# Substitutions in a minibinder against a Gordonia flavin reductase domain

A tryptophan lies among the strands that form this site on the target, a flavin reductase domain-containing protein from Gordonia. A 65-residue minibinder was altered step by step, and each variant was compared with the incumbent, the best design so far. All structures and binding outcomes here came from computational prediction, and none was measured.

Target sequence: MAGADGHSAFEEMMTTVESPVYLVTTVAGDRRSGCLVGFAAQMSIDPSRFVLGISRANHTHAVAAEADHLAVHVVGRDHLDLVRLFGSETGDEIDKFDRCSWTEGPFGLPVLTDAGIWFAGRVLDRIDVGGDHTCYVLEPVGGAIPGHSAVRGDWVGAADVDQLDPGHQA

Starting binder: SENREYKVVFNLHDEVADEDWTFVFPITDSDAQRYKEATGADDGLAALINFLYEFSLEFLEERNR

Predicted complex (target, then binder):
Amino acid sequence: MAGADGHSAFEEMMTTVESPVYLVTTVAGDRRSGCLVGFAAQMSIDPSRFVLGISRANHTHAVAAEADHLAVHVVGRDHLDLVRLFGSETGDEIDKFDRCSWTEGPFGLPVLTDAGIWFAGRVLDRIDVGGDHTCYVLEPVGGAIPGHSAVRGDWVGAADVDQLDPGHQA
Amino acid sequence: SENREYKVVFNLHDEVADEDWTFVFPITDSDAQRYKEATGADDGLAALINFLYEFSLEFLEERNR
């Protein structure tokens, strides 16, 4: 039954390009949440802007809707367990922060301490793109970098996620 | 008064992992004022900088736990 529509040029491009994934955390009041984000990119150099999508089906969507900041993380392949935790379909029912290393950072954000690099972003806008994700526009407002330079390819990306949970689409 | 901008930078060495880390926080007088209002601190800028430093140390400690 899966037909030729699954082989459209758009679909082929999205399944074959290398793309990063991010672990995104946030807080609103006393509620904290986090999720795996695959729809994201830098959208301006000066001023720096980052955009990302949060699924309307994800518990994090409700928390992020009331949040002023998000924390955005990349991790190395030695932390695939963290990627699985934040990308799991059951993660909406579990307090993920009981199962990972984190600390409270600026703006009350839960910062994942196993991150390779992270930044905090101030939410400038939330955009309804007419689909199943809400687009967030972020201004970077802090972060941490290891002393040794990372190189492209160091961070977990979409291909790694596909190997962990090839049927993640609900 | 002006809404001055500051770039707070901590270059820290993680003794356990034997790694250097750089923490960077662009902040403004407005951020310092909001922090003062939220915490009751006498000097919002000094208090915010100290919080960011303590957070940076705690990040490294927790990472090694």

At the start, the binder's second strand paired with the target strand around Gly143 and Ile145. Its second helix lay across target Thr103, Pro106, Val111, Thr113 and the tryptophan, Trp118. Substitutions always refer to the binder.

## Step 1: Phe51→Asn/Phe59→Leu

With Phe51→Asn/Phe59→Leu in place, predicted binding fell sharply. Both phenylalanines belonged to the second helix, where Phe51 had rested on target Gly105 and Pro106, and Phe59 on Val111, Thr113 and Trp118. The variant could not be placed reliably, perhaps because the smaller side chains covered too little of this surface.

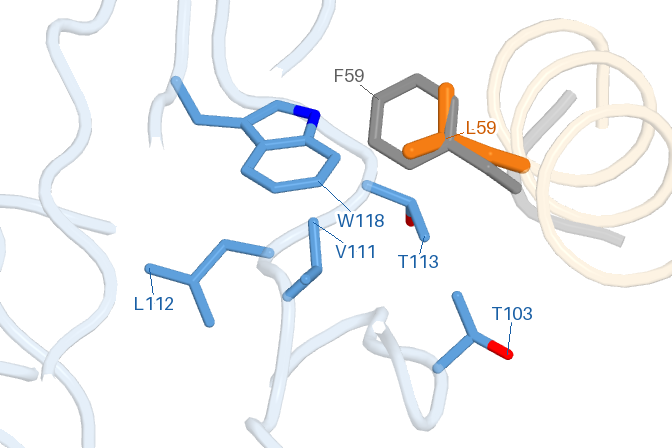
Phe59→Leu beside target Val111, Thr113 and Trp118, with the old side chain gray, the new one orange and target residues blue. The close-ups each come from a single predicted structure, whose polar contacts are dashed; a bond that most other predictions lack is treated as absent in the text.

## Step 2: Phe23→Val/Phe51→Leu

Phe23→Val/Phe51→Leu was predicted to leave the binder holding the target far less tightly. On the pairing strand, Val23 still touched target Ala144, which binder Phe59 now reached too. Leu51 lost steady contact with the target, suggesting that a flat ring suited Gly105 and Pro106 better than a branched chain.

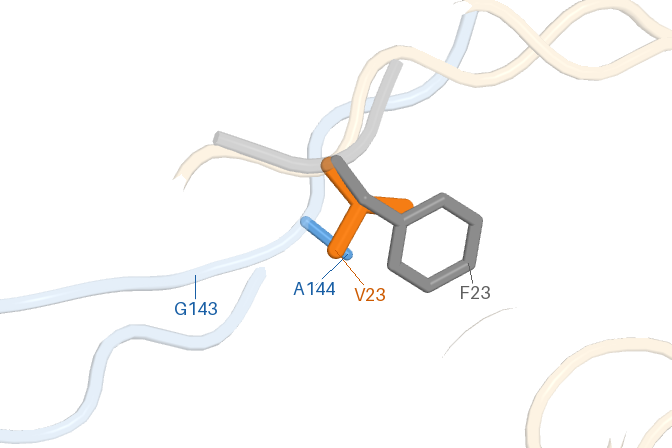
Phe23→Val near target Gly143 and Ala144.

## Step 3: Asp20→Ile/Phe55→Lys

The Asp20→Ile/Phe55→Lys variant was expected to bind much worse. Asp20 had made a backbone hydrogen bond with target Gly147. Phe55, in the middle of the helical face, had covered target Thr103 through Pro106, Val111 and Trp118. No dependable complex emerged, and a charge in that largely nonpolar spot was a plausible cause.

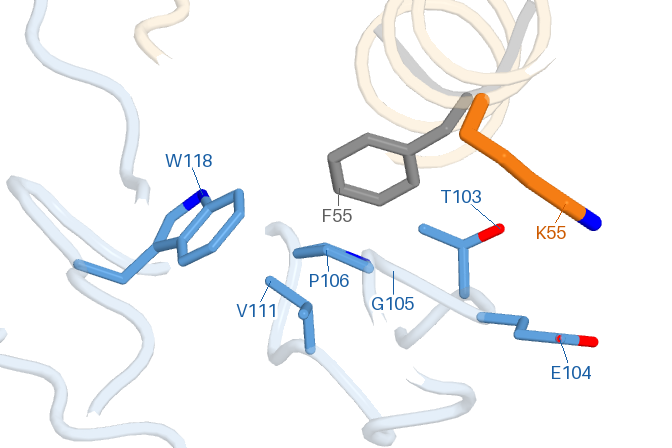
Phe55→Lys against target Thr103 through Pro106, Val111 and Trp118.

## Step 4: Phe23→Tyr/Glu62→Gln

Once Phe23→Tyr/Glu62→Gln was made, the binder was predicted to bind far worse. Phe23 had lain against target Ala144, and Glu62, late in the second helix, against Trp102 and Thr113. Adding a hydroxyl and removing a charge were modest changes, and the old contacts did not explain why the binding mode became uncertain.

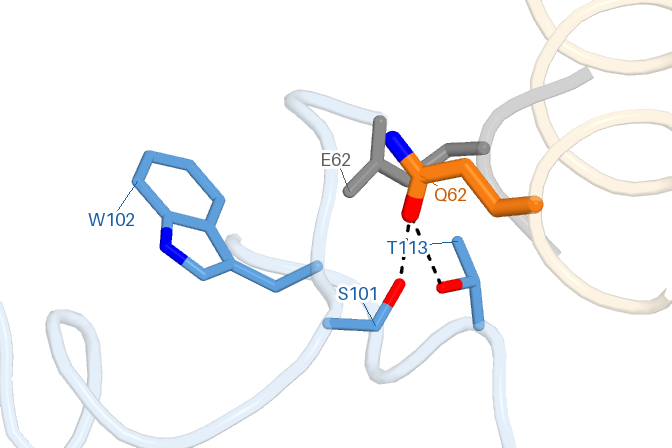
Glu62→Gln beside target Ser101, Trp102 and Thr113.

## Step 5: Phe55→Val/Arg63→Pro

With Phe55→Val/Arg63→Pro, computed binding dropped steeply, and no clear arrangement was found. Arg63 had hydrogen-bonded to the backbone of target Thr113 and Ala115. Proline could not donate those bonds and tends to disrupt helices, while valine offered much less surface than Phe55. Either could have been responsible.

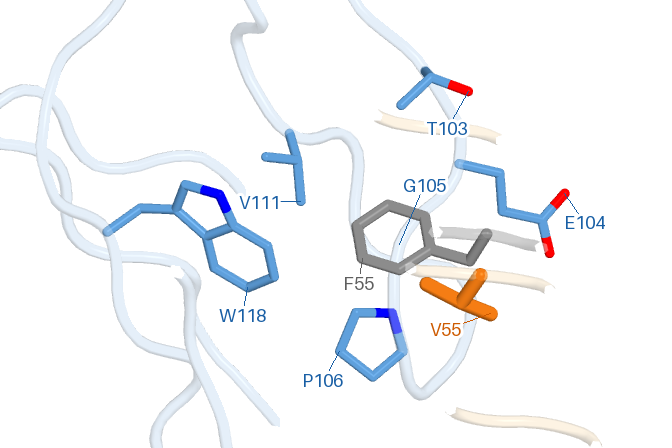
Phe55→Val facing target Thr103 through Pro106, Val111 and Trp118.

## Step 6: Trp21→Phe/Phe55→Ala

Trp21→Phe/Phe55→Ala left the binder with a much looser predicted grip. Trp21, on the pairing strand, had spanned target Ala144, Ile145 and Pro146. The substitutions removed nonpolar bulk from both strand and helix, which may be why the variant found no convincing position.

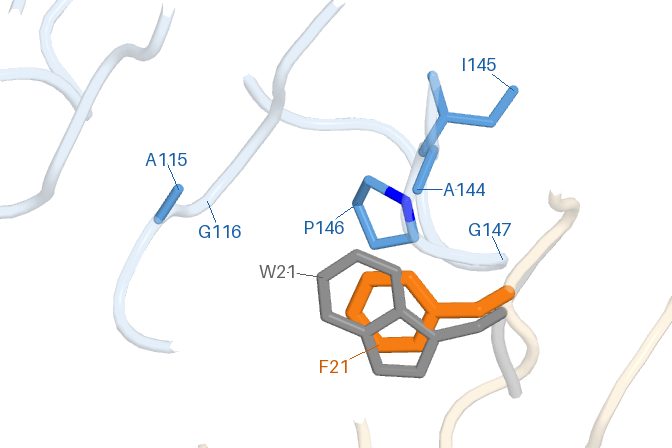
Trp21→Phe near target Ala144, Ile145 and Pro146.

## Step 7: Phe55→Trp/Phe59→Tyr

The Phe55→Trp/Phe59→Tyr variant was modelled as binding far worse. The original rings, a helical turn apart, had shared target Val111 and Trp118. Both replacements were aromatic, yet the complex was unreliable, hinting that this patch required a particular size and polarity as well.

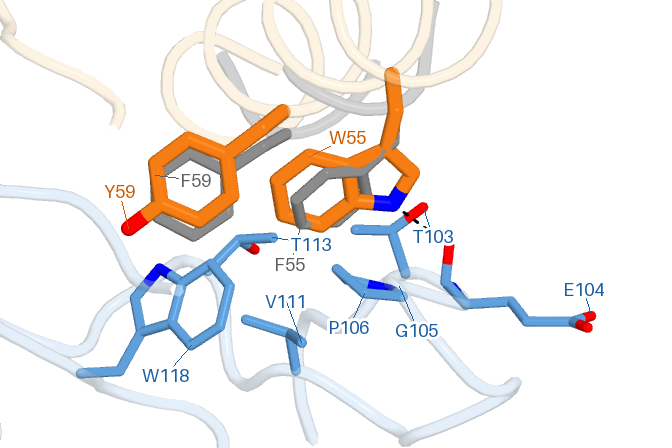
Phe55→Trp/Phe59→Tyr over target Thr103, Pro106, Val111, Thr113 and Trp118.

## Step 8: Ala17→Ser/Phe51→Tyr

When Ala17→Ser/Phe51→Tyr was made, the binder was predicted to bind better. Loop position 17 had no steady target contact before or after. Tyr51 kept a ring against target Pro106 and added a hydrogen bond to the Gly105 backbone. Its hydroxyl was the likelier source of the gain, though it was not tested alone. This variant became the incumbent.

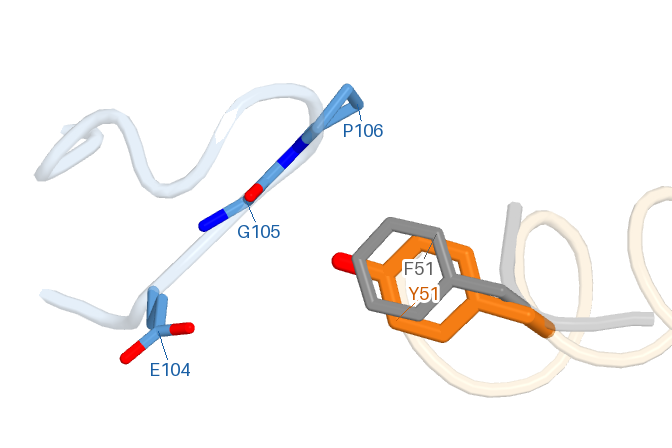
Phe51→Tyr beside target Glu104, Gly105 and Pro106.

## Step 9: Asp20→Glu/Phe23→Leu

With Asp20→Glu/Phe23→Leu in place, predicted binding fell a long way. Glu20 kept the backbone bond to target Gly147, and Leu23 stayed on Ala144. Binder Trp21 and Phe59 even picked up target Gly116 and Ala144, respectively. These contacts did not account for the loss.

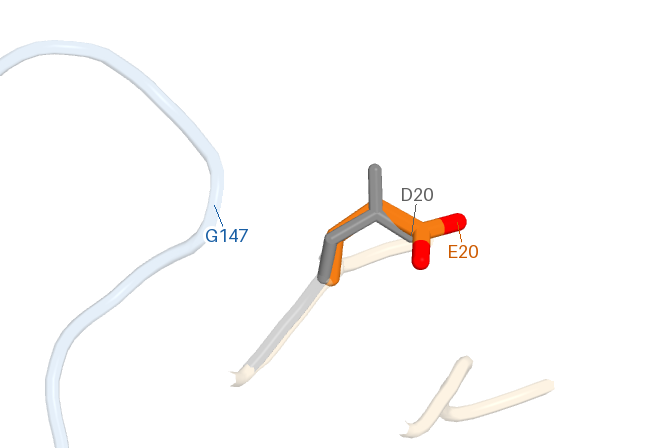
Asp20→Glu next to target Gly147.

## Step 10: Trp21→Phe/Thr22→Val

Trp21→Phe/Thr22→Val was expected to weaken binding greatly. Val22 preserved both the backbone pairing and the packing with target Ile145, and binder Glu62 gained a hydrogen bond to Ser101. Phe21, however, held only Pro146, losing Ala144 and Ile145. The smaller ring probably could not span that stretch.

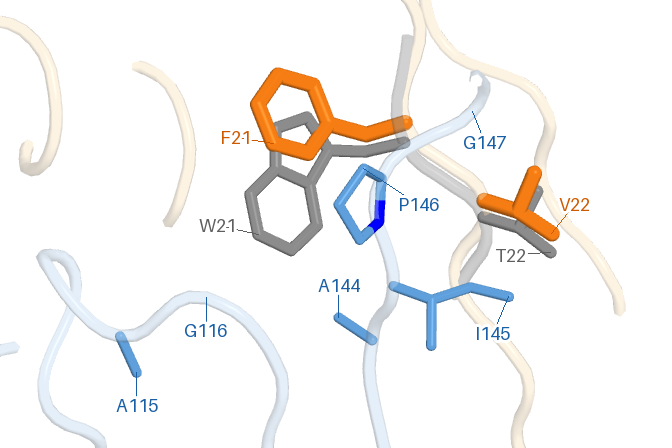
Trp21→Phe/Thr22→Val along target Ala144 through Gly147.

## Step 11: Phe25→Met/Phe59→Tyr

The Phe25→Met/Phe59→Tyr variant bound far worse in the prediction. Met25, on the pairing strand, still met target Pro106. Tyr59 kept the old ring's partners and added Thr103, while binder Thr22 stopped packing on Ile145. A partly buried hydroxyl or a more flexible residue 25 might have been costly, but the contacts gave no clear answer.

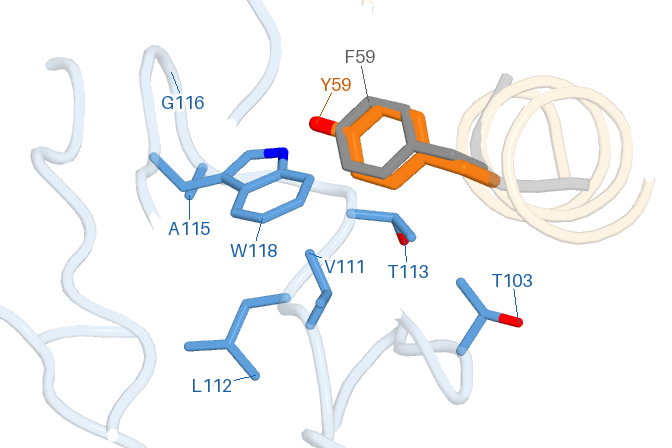
Phe59→Tyr among target Thr103, Val111, Thr113 and Trp118.

## Step 12: Trp21→Val/Glu62→Ser

After Trp21→Val/Glu62→Ser, the binder was expected to bind much worse. Val21 only grazed target Ala144 through Gly147. Ser62 kept Thr113 but no longer reached Ser101 or Trp102. Other contacts slipped too, including binder Arg63's bond to target Ala115. Shortening both side chains seemed to loosen the edges of the interface.

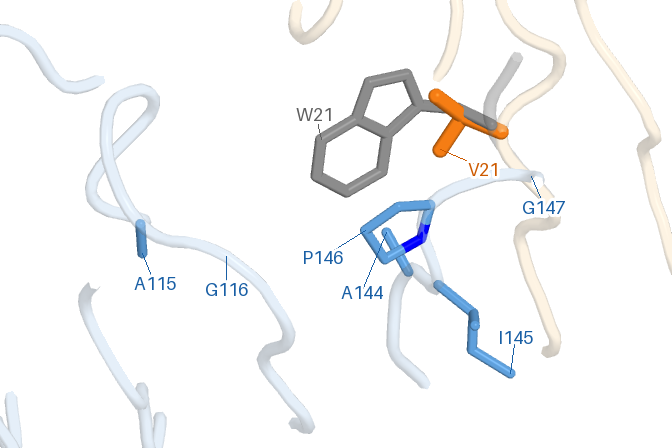
Trp21→Val near target Ala144 through Gly147.

## Step 13: Asp20→Met/Phe59→Gln

With Asp20→Met/Phe59→Gln, modelled binding dropped heavily, and the binder's placement became uncertain. Methionine could in principle keep the backbone bond to target Gly147. Suspicion therefore fell more on glutamine, a polar amide replacing the ring that had covered Val111 and Trp118.

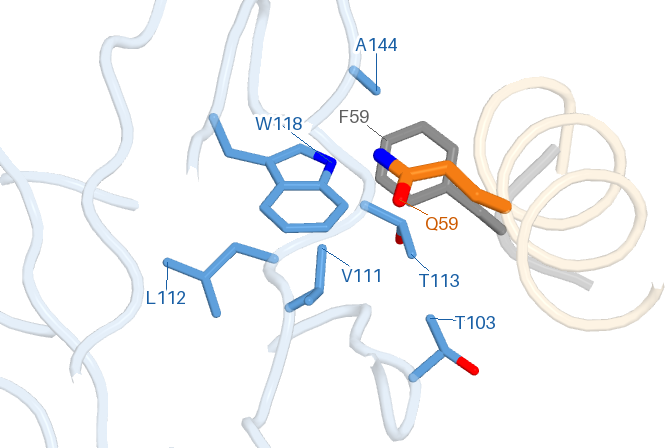
Phe59→Gln beside target Val111, Thr113 and Trp118.

## Step 14: Tyr51→Phe/Glu58→Gly

Tyr51→Phe/Glu58→Gly left the binder far weaker in predicted affinity. Phe51 stayed on target Pro106 but lost the hydrogen bond to Gly105, a result consistent with step 8. Glu58 had only brushed target Thr103, but glycine may also have destabilized the helix.

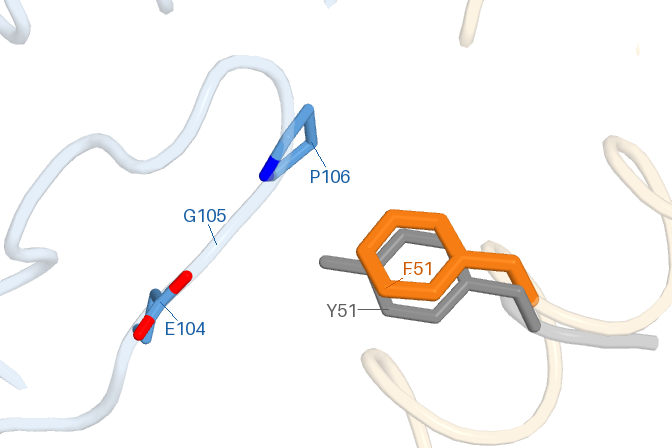
Tyr51→Phe near target Glu104, Gly105 and Pro106.

## Step 15: Asn11→Phe/Pro26→Ile

The Asn11→Phe/Pro26→Ile variant was predicted to bind better. Position 11, on the first strand, had no steady target contact in either form. Ile26 packed against target Val141 as proline had, and also formed a backbone hydrogen bond with it. Proline lacks an amide hydrogen, so replacing it plausibly extended the strand pairing, although a contribution from Phe11 could not be excluded.

Binder Tyr51 also gained a bond to the target's Glu104 backbone. Less favorably, binder Thr22 lost its packing on Ile145, and binder Glu5 came near the like-charged Glu139. This variant became the incumbent.

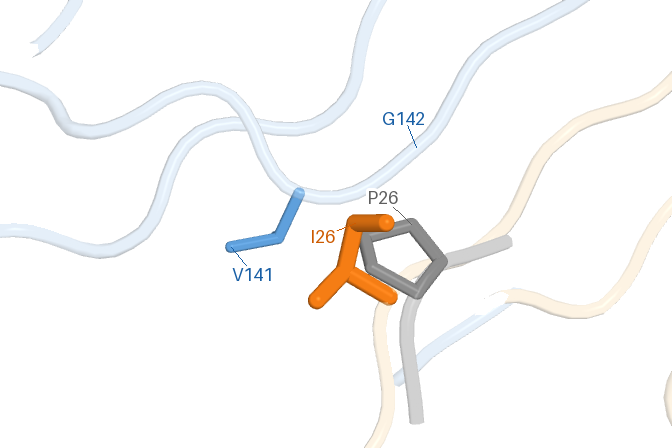
Pro26→Ile beside target Val141 and Gly142.

## Step 16: Asp31→Asn/Arg63→Ala

When Asp31→Asn/Arg63→Ala was made, the binder was expected to bind worse. Asn31, in the first helix, still lay against target Phe107 but lost the salt bridge to Arg122. Ala63 gave up the hydrogen bonds to Thr113 and Ala115. Both polar anchors went together, so their costs could not be separated.

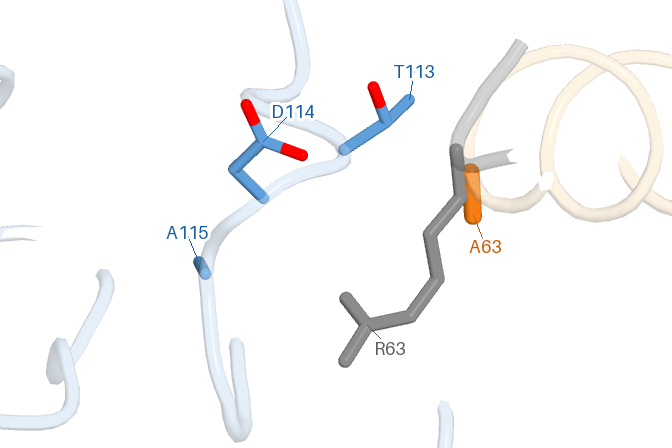
Arg63→Ala near target Thr113, Asp114 and Ala115.

## Step 17: Phe25→Trp/Arg34→Glu

With Phe25→Trp/Arg34→Glu in place, predicted binding fell. Glu34 removed a positive charge near target Arg122 but made no steady contact itself. Trp25 reached beyond target Pro106 to Trp118, Ala120 and Gly142. Meanwhile, binder Ile26 lost its packing on Val141 and Tyr51 its bond to Glu104, so the larger ring may have displaced its neighbors.

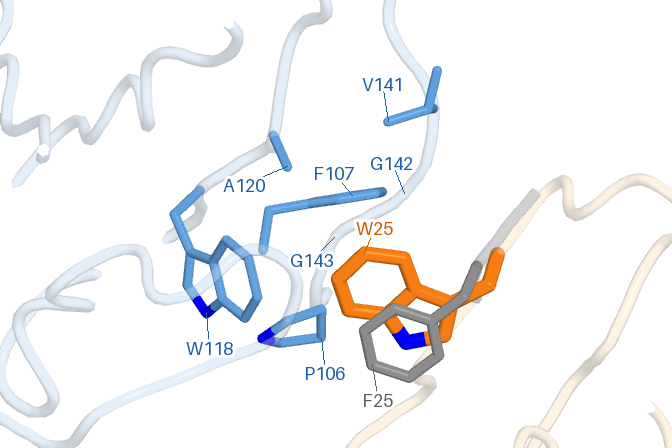
Phe25→Trp among target Pro106, Trp118, Ala120 and Gly142.

## Step 18: Phe25→Trp/Phe59→Leu

Phe25→Trp/Phe59→Leu was computed to leave the binder much less tightly bound. Trp25 again reached target Trp118 and Gly142, with the same losses at binder Ile26 and Tyr51. Leu59 kept target Val111 and Trp118 but fell short of Thr113. The steeper drop than in step 17 suggested that Phe59 mattered, although position 34 also differed.

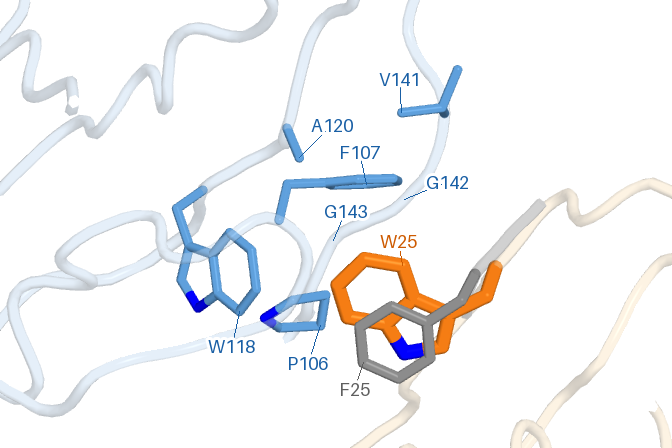
Phe25→Trp near target Pro106, Trp118 and Gly142.

## The resulting design

The best design was the step 15 incumbent, carrying Asn11→Phe/Ala17→Ser/Pro26→Ile/Phe51→Tyr. It was predicted to bind far better than the starting binder, and its interface was modelled with confidence.

Final binder: SENREYKVVFFLHDEVSDEDWTFVFIITDSDAQRYKEATGADDGLAALINYLYEFSLEFLEERNR

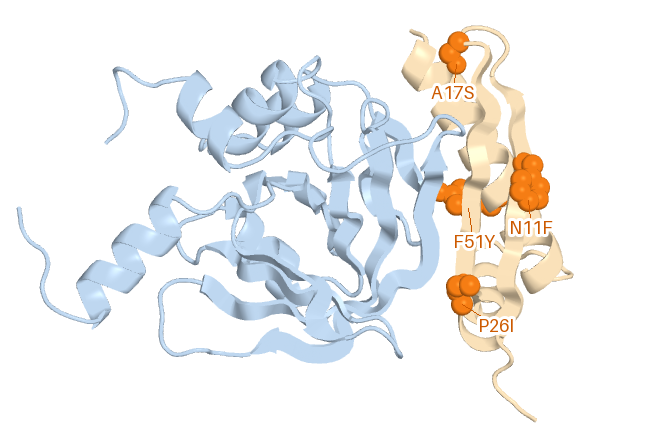
The whole final complex, with the target pale blue, the binder pale orange and the side chains that differ from the start as orange spheres.

## What this target wants from a binder

Because substitutions came in pairs, preferences at single positions remained inferences. The predictions favored a strand pairing through binder positions 20, 22, 24 and 26 with target Gly147, Ile145, Gly143 and Val141, ending in a nonpolar residue with a free backbone amide. Along that strand, they favored tryptophan at 21 over target Ala144 through Pro146, and phenylalanines at 23 and 25.

On the second helix, they favored phenylalanines at 55 and 59 over target Val111 and Trp118, and tyrosine at 51, which offered both a ring and a hydrogen bond to the backbone around Gly105. At the edges, the preferred designs kept Asp31 opposite target Arg122, a long side chain at 62, and Arg63 bonded to the target loop.

The predictions disfavored variants that shrank the aromatic residues, made 55 or 59 more polar, enlarged 25 or 55, or put glycine or proline in the helix. Added contacts did not ensure better predicted binding. Both gains came in variants that kept the aromatic core and added hydrogen bonds to the target's backbone.